The target was a bacterial cupin domain-containing protein.

Target sequence: MAKVDERMSTLLKAVFQNWPNPLKEKKSAKITMEQGKILNFLGEGDPTHFTVLASTDKLTVGISKLIPGARYFSSIHKNSDEFYYLLSGTLTVLINDVDSSDVNEGESFLIAAGDKHEVFNFTDKMCVVLFCIAPEL

Starting binder: QSVILILLDEEKFAPFRDEIYQIASIFEAVDIEDEKYLKAANIMRKIRDAVNDENLTEEIIKEKKKEFQKELDKIQ

Co-folded model of the target and the binder:
Amino acid sequence: MAKVDERMSTLLKAVFQNWPNPLKEKKSAKITMEQGKILNFLGEGDPTHFTVLASTDKLTVGISKLIPGARYFSSIHKNSDEFYYLLSGTLTVLINDVDSSDVNEGESFLIAAGDKHEVFNFTDKMCVVLFCIAPEL
Amino acid sequence: QSVILILLDEEKFAPFRDEIYQIASIFEAVDIEDEKYLKAANIMRKIRDAVNDENLTEEIIKEKKKEFQKELDKIQ
Repeated sequence: MAKVDERMSTLLKAVFQNWPNPLKEKKSAKITMEQGKILNFLGEGDPTHFTVLASTDKLTVGISKLIPGARYFSSIHKNSDEFYYLLSGTLTVLINDVDSSDVNEGESFLIAAGDKHEVFNFTDKMCVVLFCIAPEL
Repeated sequence: QSVILILLDEEKFAPFRDEIYQIASIFEAVDIEDEKYLKAANIMRKIRDAVNDENLTEEIIKEKKKEFQKELDKIQ
């Protein structure tokens, strides 16, 4: 079991649970990119930019940017499905170390709860992804 | 607007703290252009490679800090 994967999952859970607007007191609202919570992971992995637009006990939605050649350590969400919609570029998704899929612009990918997933940008262009995780991590 | 920066292993990256804070400031900009983000992210990759280089010395750190600062200055 990779030490980095466990640490990353713990950090993501902590970050999303502290989303400021409003986790426990939900109100219907328009949310613009400027209102998003910008998260950056810097360190041992490739830089990862997230803009979290909504985060409640029932779902988290945001935009992530993956630089050319980016590789992220694998993750498993025990109780949450994860969904991607490709806004730009191509994302490669590896499920359970065996099933690889390329997700092109305008396409979607569902990651079932309990599936190990690892994502890559093998292209020379920026990849922009809308992500949704439901329920909260 | 809330912005959170997460550094994984600040002790290891401490020699380049000033450069990393500048990169974080660039990343915190709302509506950052993809080209600007990519340039800053590539500097961060170089920092990661430097701190993981077994041959890293204080002299090399000083040289790389100057190099990275020149690259950062070109972004802004």

Every structure and effect described here was computed, and none rests on a binding measurement.

The first variant of the binder, p.Val30Leu+p.Arg45Asn, scored level with the starting design, which remained the baseline. Loop residue 30 traded contact with target Glu34 for a glancing touch on Ile38. In the binder's third helix, Arg45 had formed a salt bridge with target Asp46 and a hydrogen bond to the Pro68 backbone. The shorter, neutral asparagine made neither, at no apparent net cost.

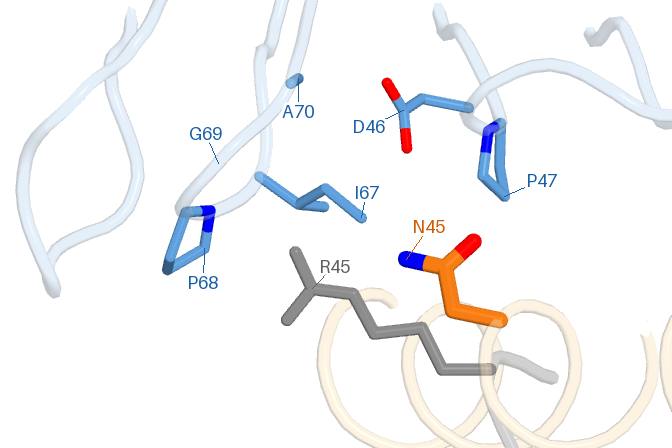
The p.Arg45Asn swap beside target Asp46, Ile67 and Pro68, with the old side chain gray, the new one orange and the target blue. These views use one predicted model apiece and draw its polar contacts as dashes; a bond that most other predictions lack is treated as absent in the text.

Next, p.Leu8Val+p.Lys12Leu was predicted to be tolerated, with no gain. Binder Val8, in a loop, settled against target Gly43. In the first helix, replacing Lys12 removed a salt bridge to target Glu44, so that charge pair seemed dispensable.

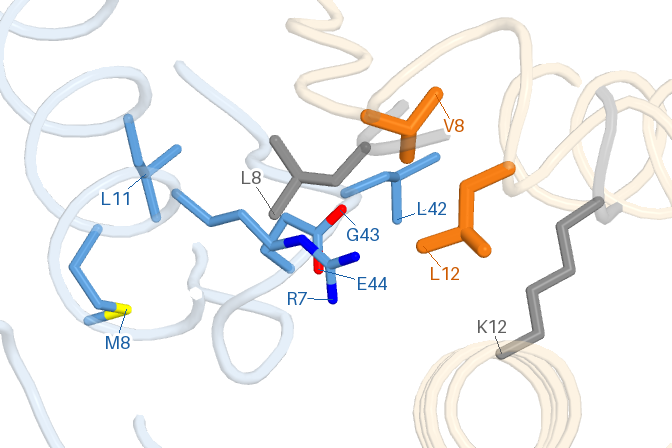
The p.Leu8Val+p.Lys12Leu swaps near target Arg7, Gly43 and Glu44.

With p.Leu38Ile+p.Met44Thr, the score again held steady. Both positions lay in the binder's third helix. Ile38 kept the hydrophobic contacts with target Ile67 and Pro68 and added Met126, while Thr44, though smaller than methionine, still reached target Leu42 and Pro47.

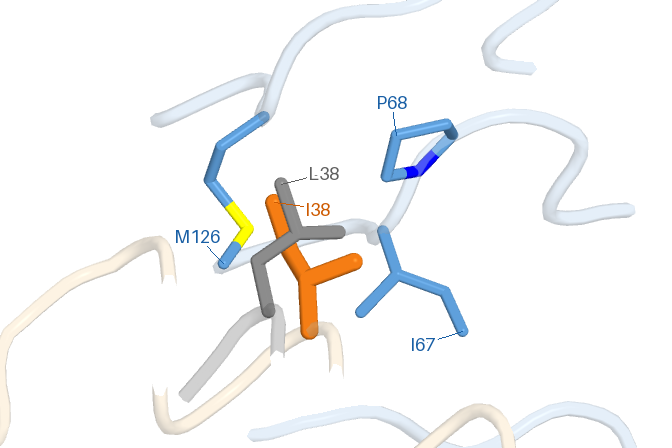
The p.Leu38Ile swap with target Ile67, Pro68 and Met126.

The loop pair p.Val30Arg+p.Asp34Leu scored alongside the baseline. Binder Arg30 hydrogen-bonded to the backbone of target Gly36 and lay against Ile38, while binder Leu34 lost aspartate's salt bridge to target Lys65. Gains and losses may have cancelled.

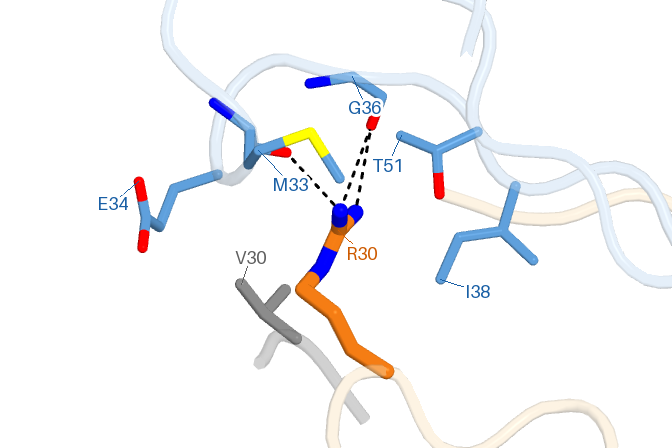
The p.Val30Arg swap near target Glu34, Gly36 and Ile38.

The variant p.Lys12Val+p.Met44Tyr scored above the baseline and replaced it. Binder Val12 had no lasting contact with the target. Tyr44 covered target Leu42 and Pro47 as methionine had, and added a hydrogen bond to the Gly43 backbone, a natural fit for a ring with a polar tip. The binder also repositioned, bringing its Ser2, Leu7 and Leu8 against target Ile38, Met8 and Leu42, respectively. Neither swap was tested alone.

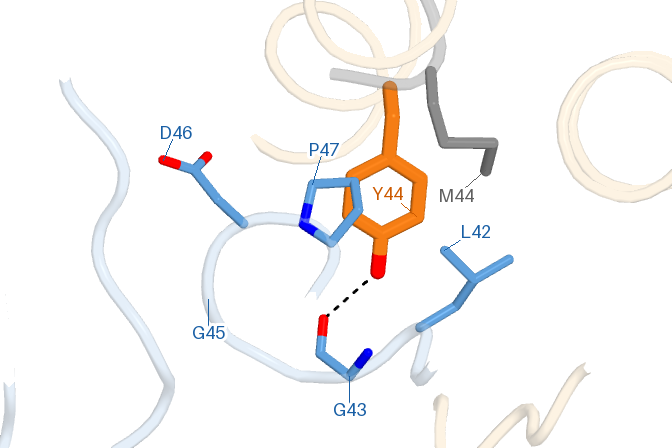
The p.Met44Tyr swap with target Leu42, Gly43 and Pro47.

Then p.Leu5Met+p.Glu33Leu was predicted to be damaging. Position 5 lay in the binder's strand, which paired with the target's through backbone hydrogen bonds to Asn40 and Leu42. Methionine preserved these and the contact with target Phe41, but exchanged Leu39 for Leu11 and Val15. In the binder's loop, Leu33 could not keep glutamate's salt bridge to target Lys65. Either change could have been responsible.

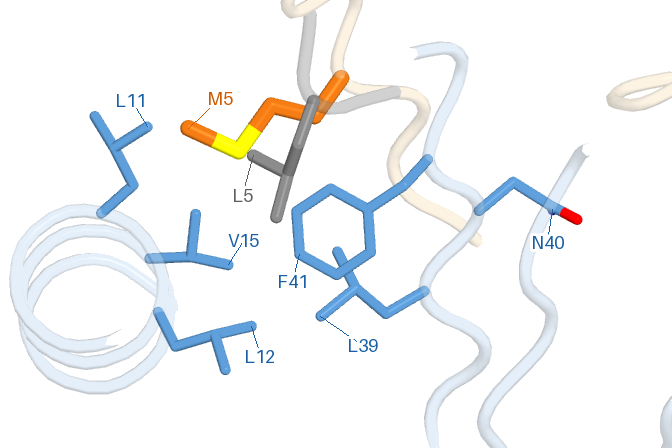
The p.Leu5Met swap among target Leu11, Val15, Leu39 and Phe41.

At the binder's N-terminus, p.Gln1Arg left the score essentially unchanged. Glutamine had only grazed target Ile38. Arginine made a backbone-to-backbone hydrogen bond with it, an interaction that needs no particular side chain.

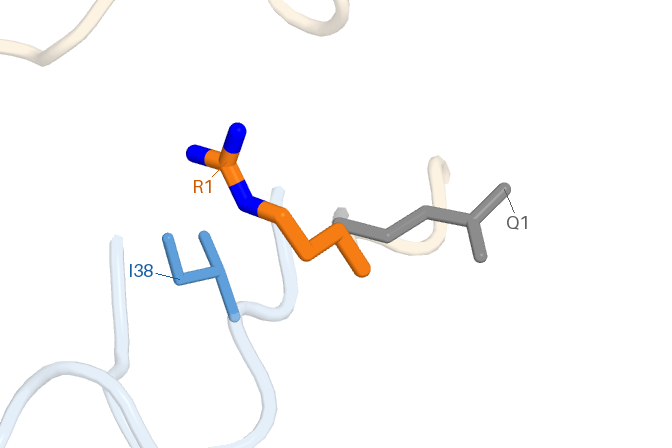
The p.Gln1Arg swap beside target Ile38.

Two swaps in the binder's strand, p.Ser2Lys+p.Ile6Phe, were predicted to be advantageous and became part of the baseline. Their partners stayed the same, target Ile38 for Lys2 and Leu42 for Phe6, but the larger side chains may have covered those hydrophobic residues better. Just beyond, binder Leu7 reached target Phe73, and binder Leu8 gained a backbone hydrogen bond with target Leu42, suggesting longer strand pairing.

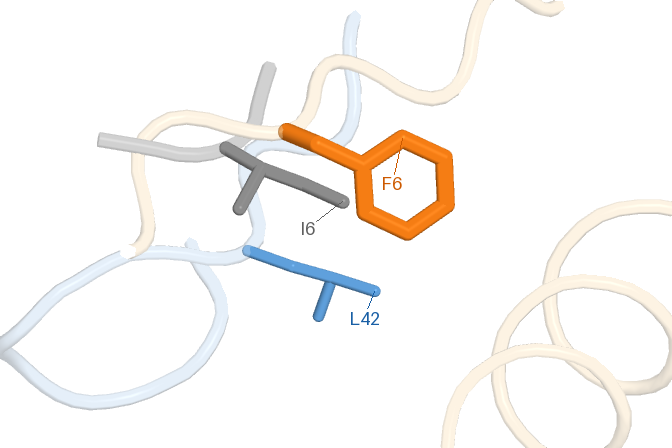
The p.Ile6Phe swap against target Leu42.

The combination p.Leu5Val+p.Arg48Ala scored far below this baseline. Binder Leu5 had nestled against target Val15 and Phe41, and Arg48, in the third helix, had formed a salt bridge with target Asp46. With both shortened, the binder could not be placed reliably, so there were no new contacts to interpret. Lost hydrophobic reach, lost charge or both might have been the cause.

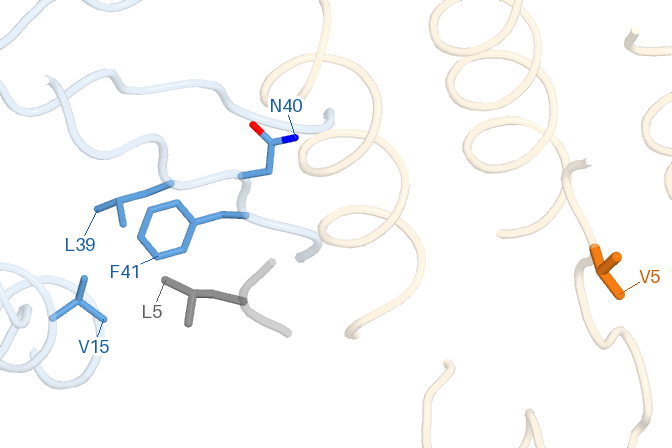
The p.Leu5Val swap, laid onto the earlier design's pose, near target Val15, Leu39 and Phe41.

On its own, p.Ala24Pro was predicted to be severely damaging. Alanine, in the binder's second helix, had merely brushed target Leu42, and proline made no consistent contact. Proline lacks the amide hydrogen that a helix uses for bonding, so the harm probably came through the fold. The binder moved, and its Gln1 and Val3 lost their backbone bonds to target Ile38.

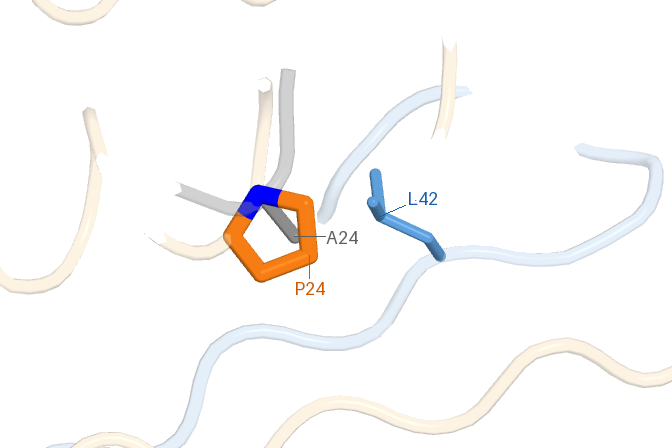
The p.Ala24Pro swap near target Leu42.

In the third helix, p.Ala41Val was predicted to be tolerated, and the baseline stood. Valine kept alanine's contact with target Pro47 and added Ile67, but binder Tyr37 and Leu38 both lost Ile67. The extra bulk seemed only to redistribute the packing.

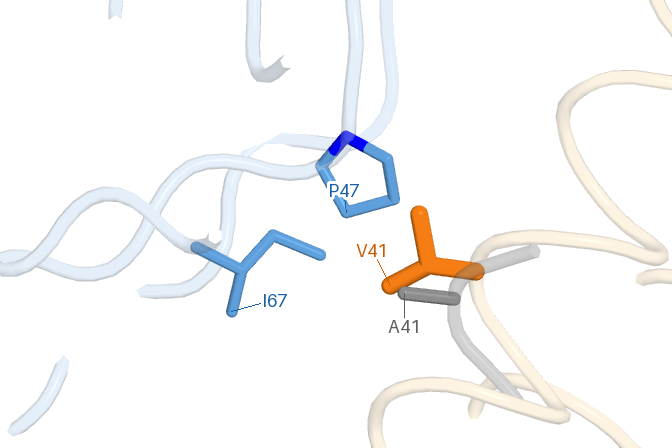
The p.Ala41Val swap with target Pro47 and Ile67.

For p.Leu8Val+p.Tyr37Phe, the score fell far below the baseline. Binder Val8 lost leucine's backbone bond to target Leu42, and neighbouring Leu7 let go of target Phe41 and Phe73. In the third helix, Phe37 retained target His49 and Ile67 and added Pro47 and Thr48, but lacked tyrosine's hydroxyl. Val8 had been tolerated in an earlier pair, before that backbone bond formed, so either the changed setting or the missing hydroxyl could have mattered.

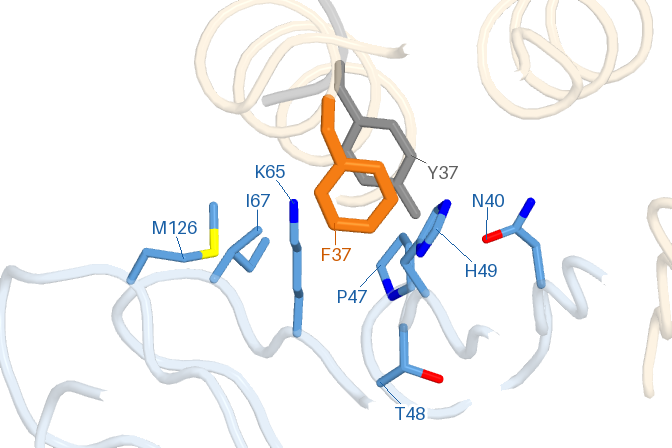
The p.Tyr37Phe swap among target Asn40, Pro47, His49 and Ile67.

The variant p.Ile4Thr+p.Tyr44Gly scored below the baseline. In the binder's strand, the more polar Thr4 kept target Asn40 but lost Leu42. Gly44 gave up tyrosine's hold on target Leu42, Gly43 and Pro47, and glycine also tends to destabilize helices. Both swaps uncovered target Leu42, a plausible shared cause.

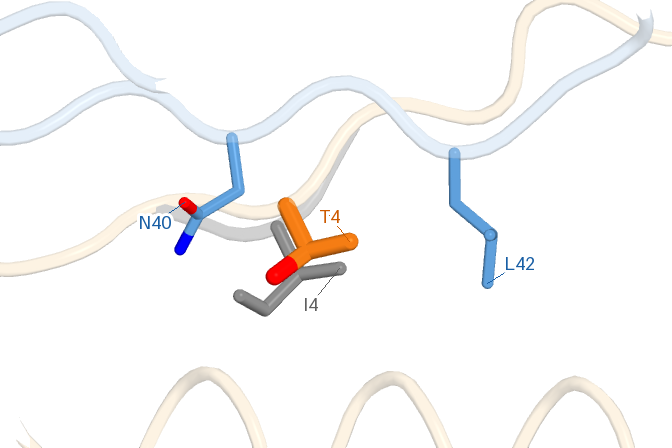
The p.Ile4Thr swap with target Asn40 and Leu42.

The single swap p.Leu8Phe scored on a par with the baseline. Phenylalanine preserved the backbone bond to target Leu42 and the contact with Gly43, adding packing against Leu42 and a hydrogen bond from its backbone to target Arg7. The position accepted a ring without evident benefit.

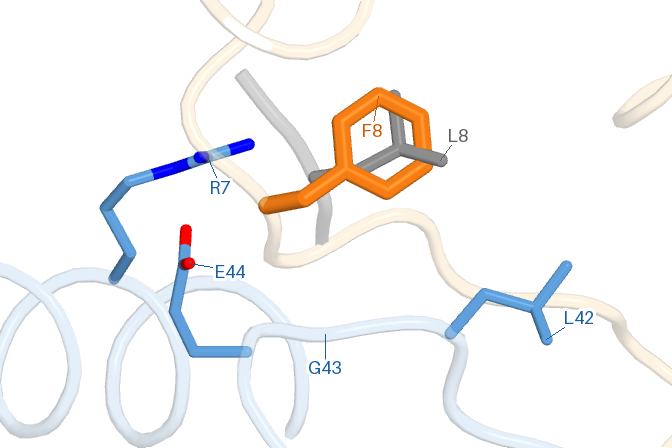
The p.Leu8Phe swap near target Arg7, Leu42 and Gly43.

Trimming one carbon with p.Ile4Val was predicted to be advantageous, and this became the baseline. Like threonine, valine was smaller than isoleucine, but it stayed hydrophobic and kept target Leu42 while releasing Asn40. Binder Phe27 now met target Asn40, and binder Leu5 reached target Leu11. The smaller side chain may have let its neighbours seat better.

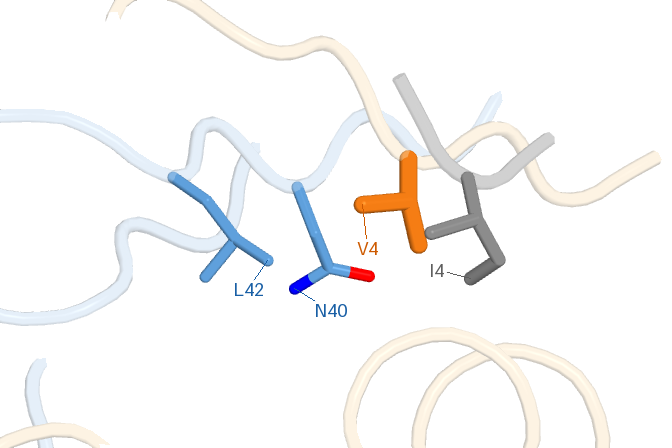
The p.Ile4Val swap beside target Asn40 and Leu42.

The pair p.Ile32Val+p.Ala41Leu was predicted to be strongly damaging. In the binder's loop, Val32 kept target His49, Lys65 and Ile67 but lost Met126. Leu41 touched target Pro47 and Ile67, as the tolerated valine had. Farther away, binder Gln1 and Val3 lost backbone bonds to target Ile38 and Asn40. The local contacts explained little, although the bulkier leucine might have levered the strand out of place.

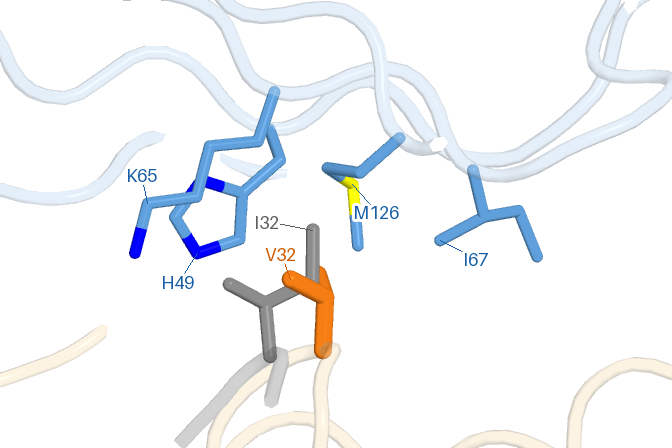
The p.Ile32Val swap among target His49, Lys65, Ile67 and Met126.

The best design therefore carried p.Ser2Lys+p.Ile4Val+p.Ile6Phe+p.Lys12Val+p.Met44Tyr. It scored far above the start, with a confidently predicted interface.

Final binder: QKVVLFLLDEEVFAPFRDEIYQIASIFEAVDIEDEKYLKAANIYRKIRDAVNDENLTEEIIKEKKKEFQKELDKIQ

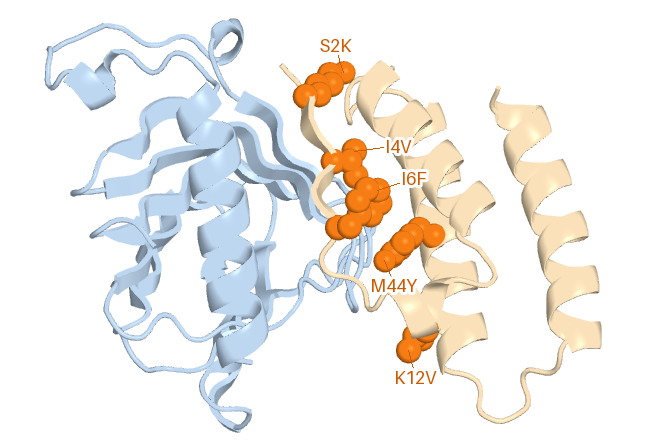
The whole final complex, with the target pale blue, the binder pale orange and side chains that differ from the start as orange spheres.

So what did this target want? The predictions favored a binder strand paired, backbone to backbone, with target Ile38, Asn40 and Leu42, and hydrophobic side chains on both faces. On one face, binder Leu5 and Leu7 reached target Phe41 and the nearby helix. On the other, a compact Val4 and an aromatic Phe6 covered target Leu42, helped by Leu8, Phe27 and Tyr44, which also hydrogen-bonded to the target's Gly43 backbone.

Around target Pro47, His49 and Ile67, the favored binder had Ile32, Tyr37 with its hydrogen bond to target Asn40, Leu38, and alanine or valine at 41. Binder Glu33 and Arg48 complemented target Lys65 and Asp46, whereas the salt bridges from binder positions 12, 34 and 45 appeared expendable.

The clearest thing to avoid was proline at position 24 in the binder's second helix. On the less certain evidence of paired swaps, the predictions also argued against uncovering target Leu42, replacing binder Leu5 or Tyr37, shortening Leu8 or Ile32, placing leucine at 41, or removing the charges at 33 and 48.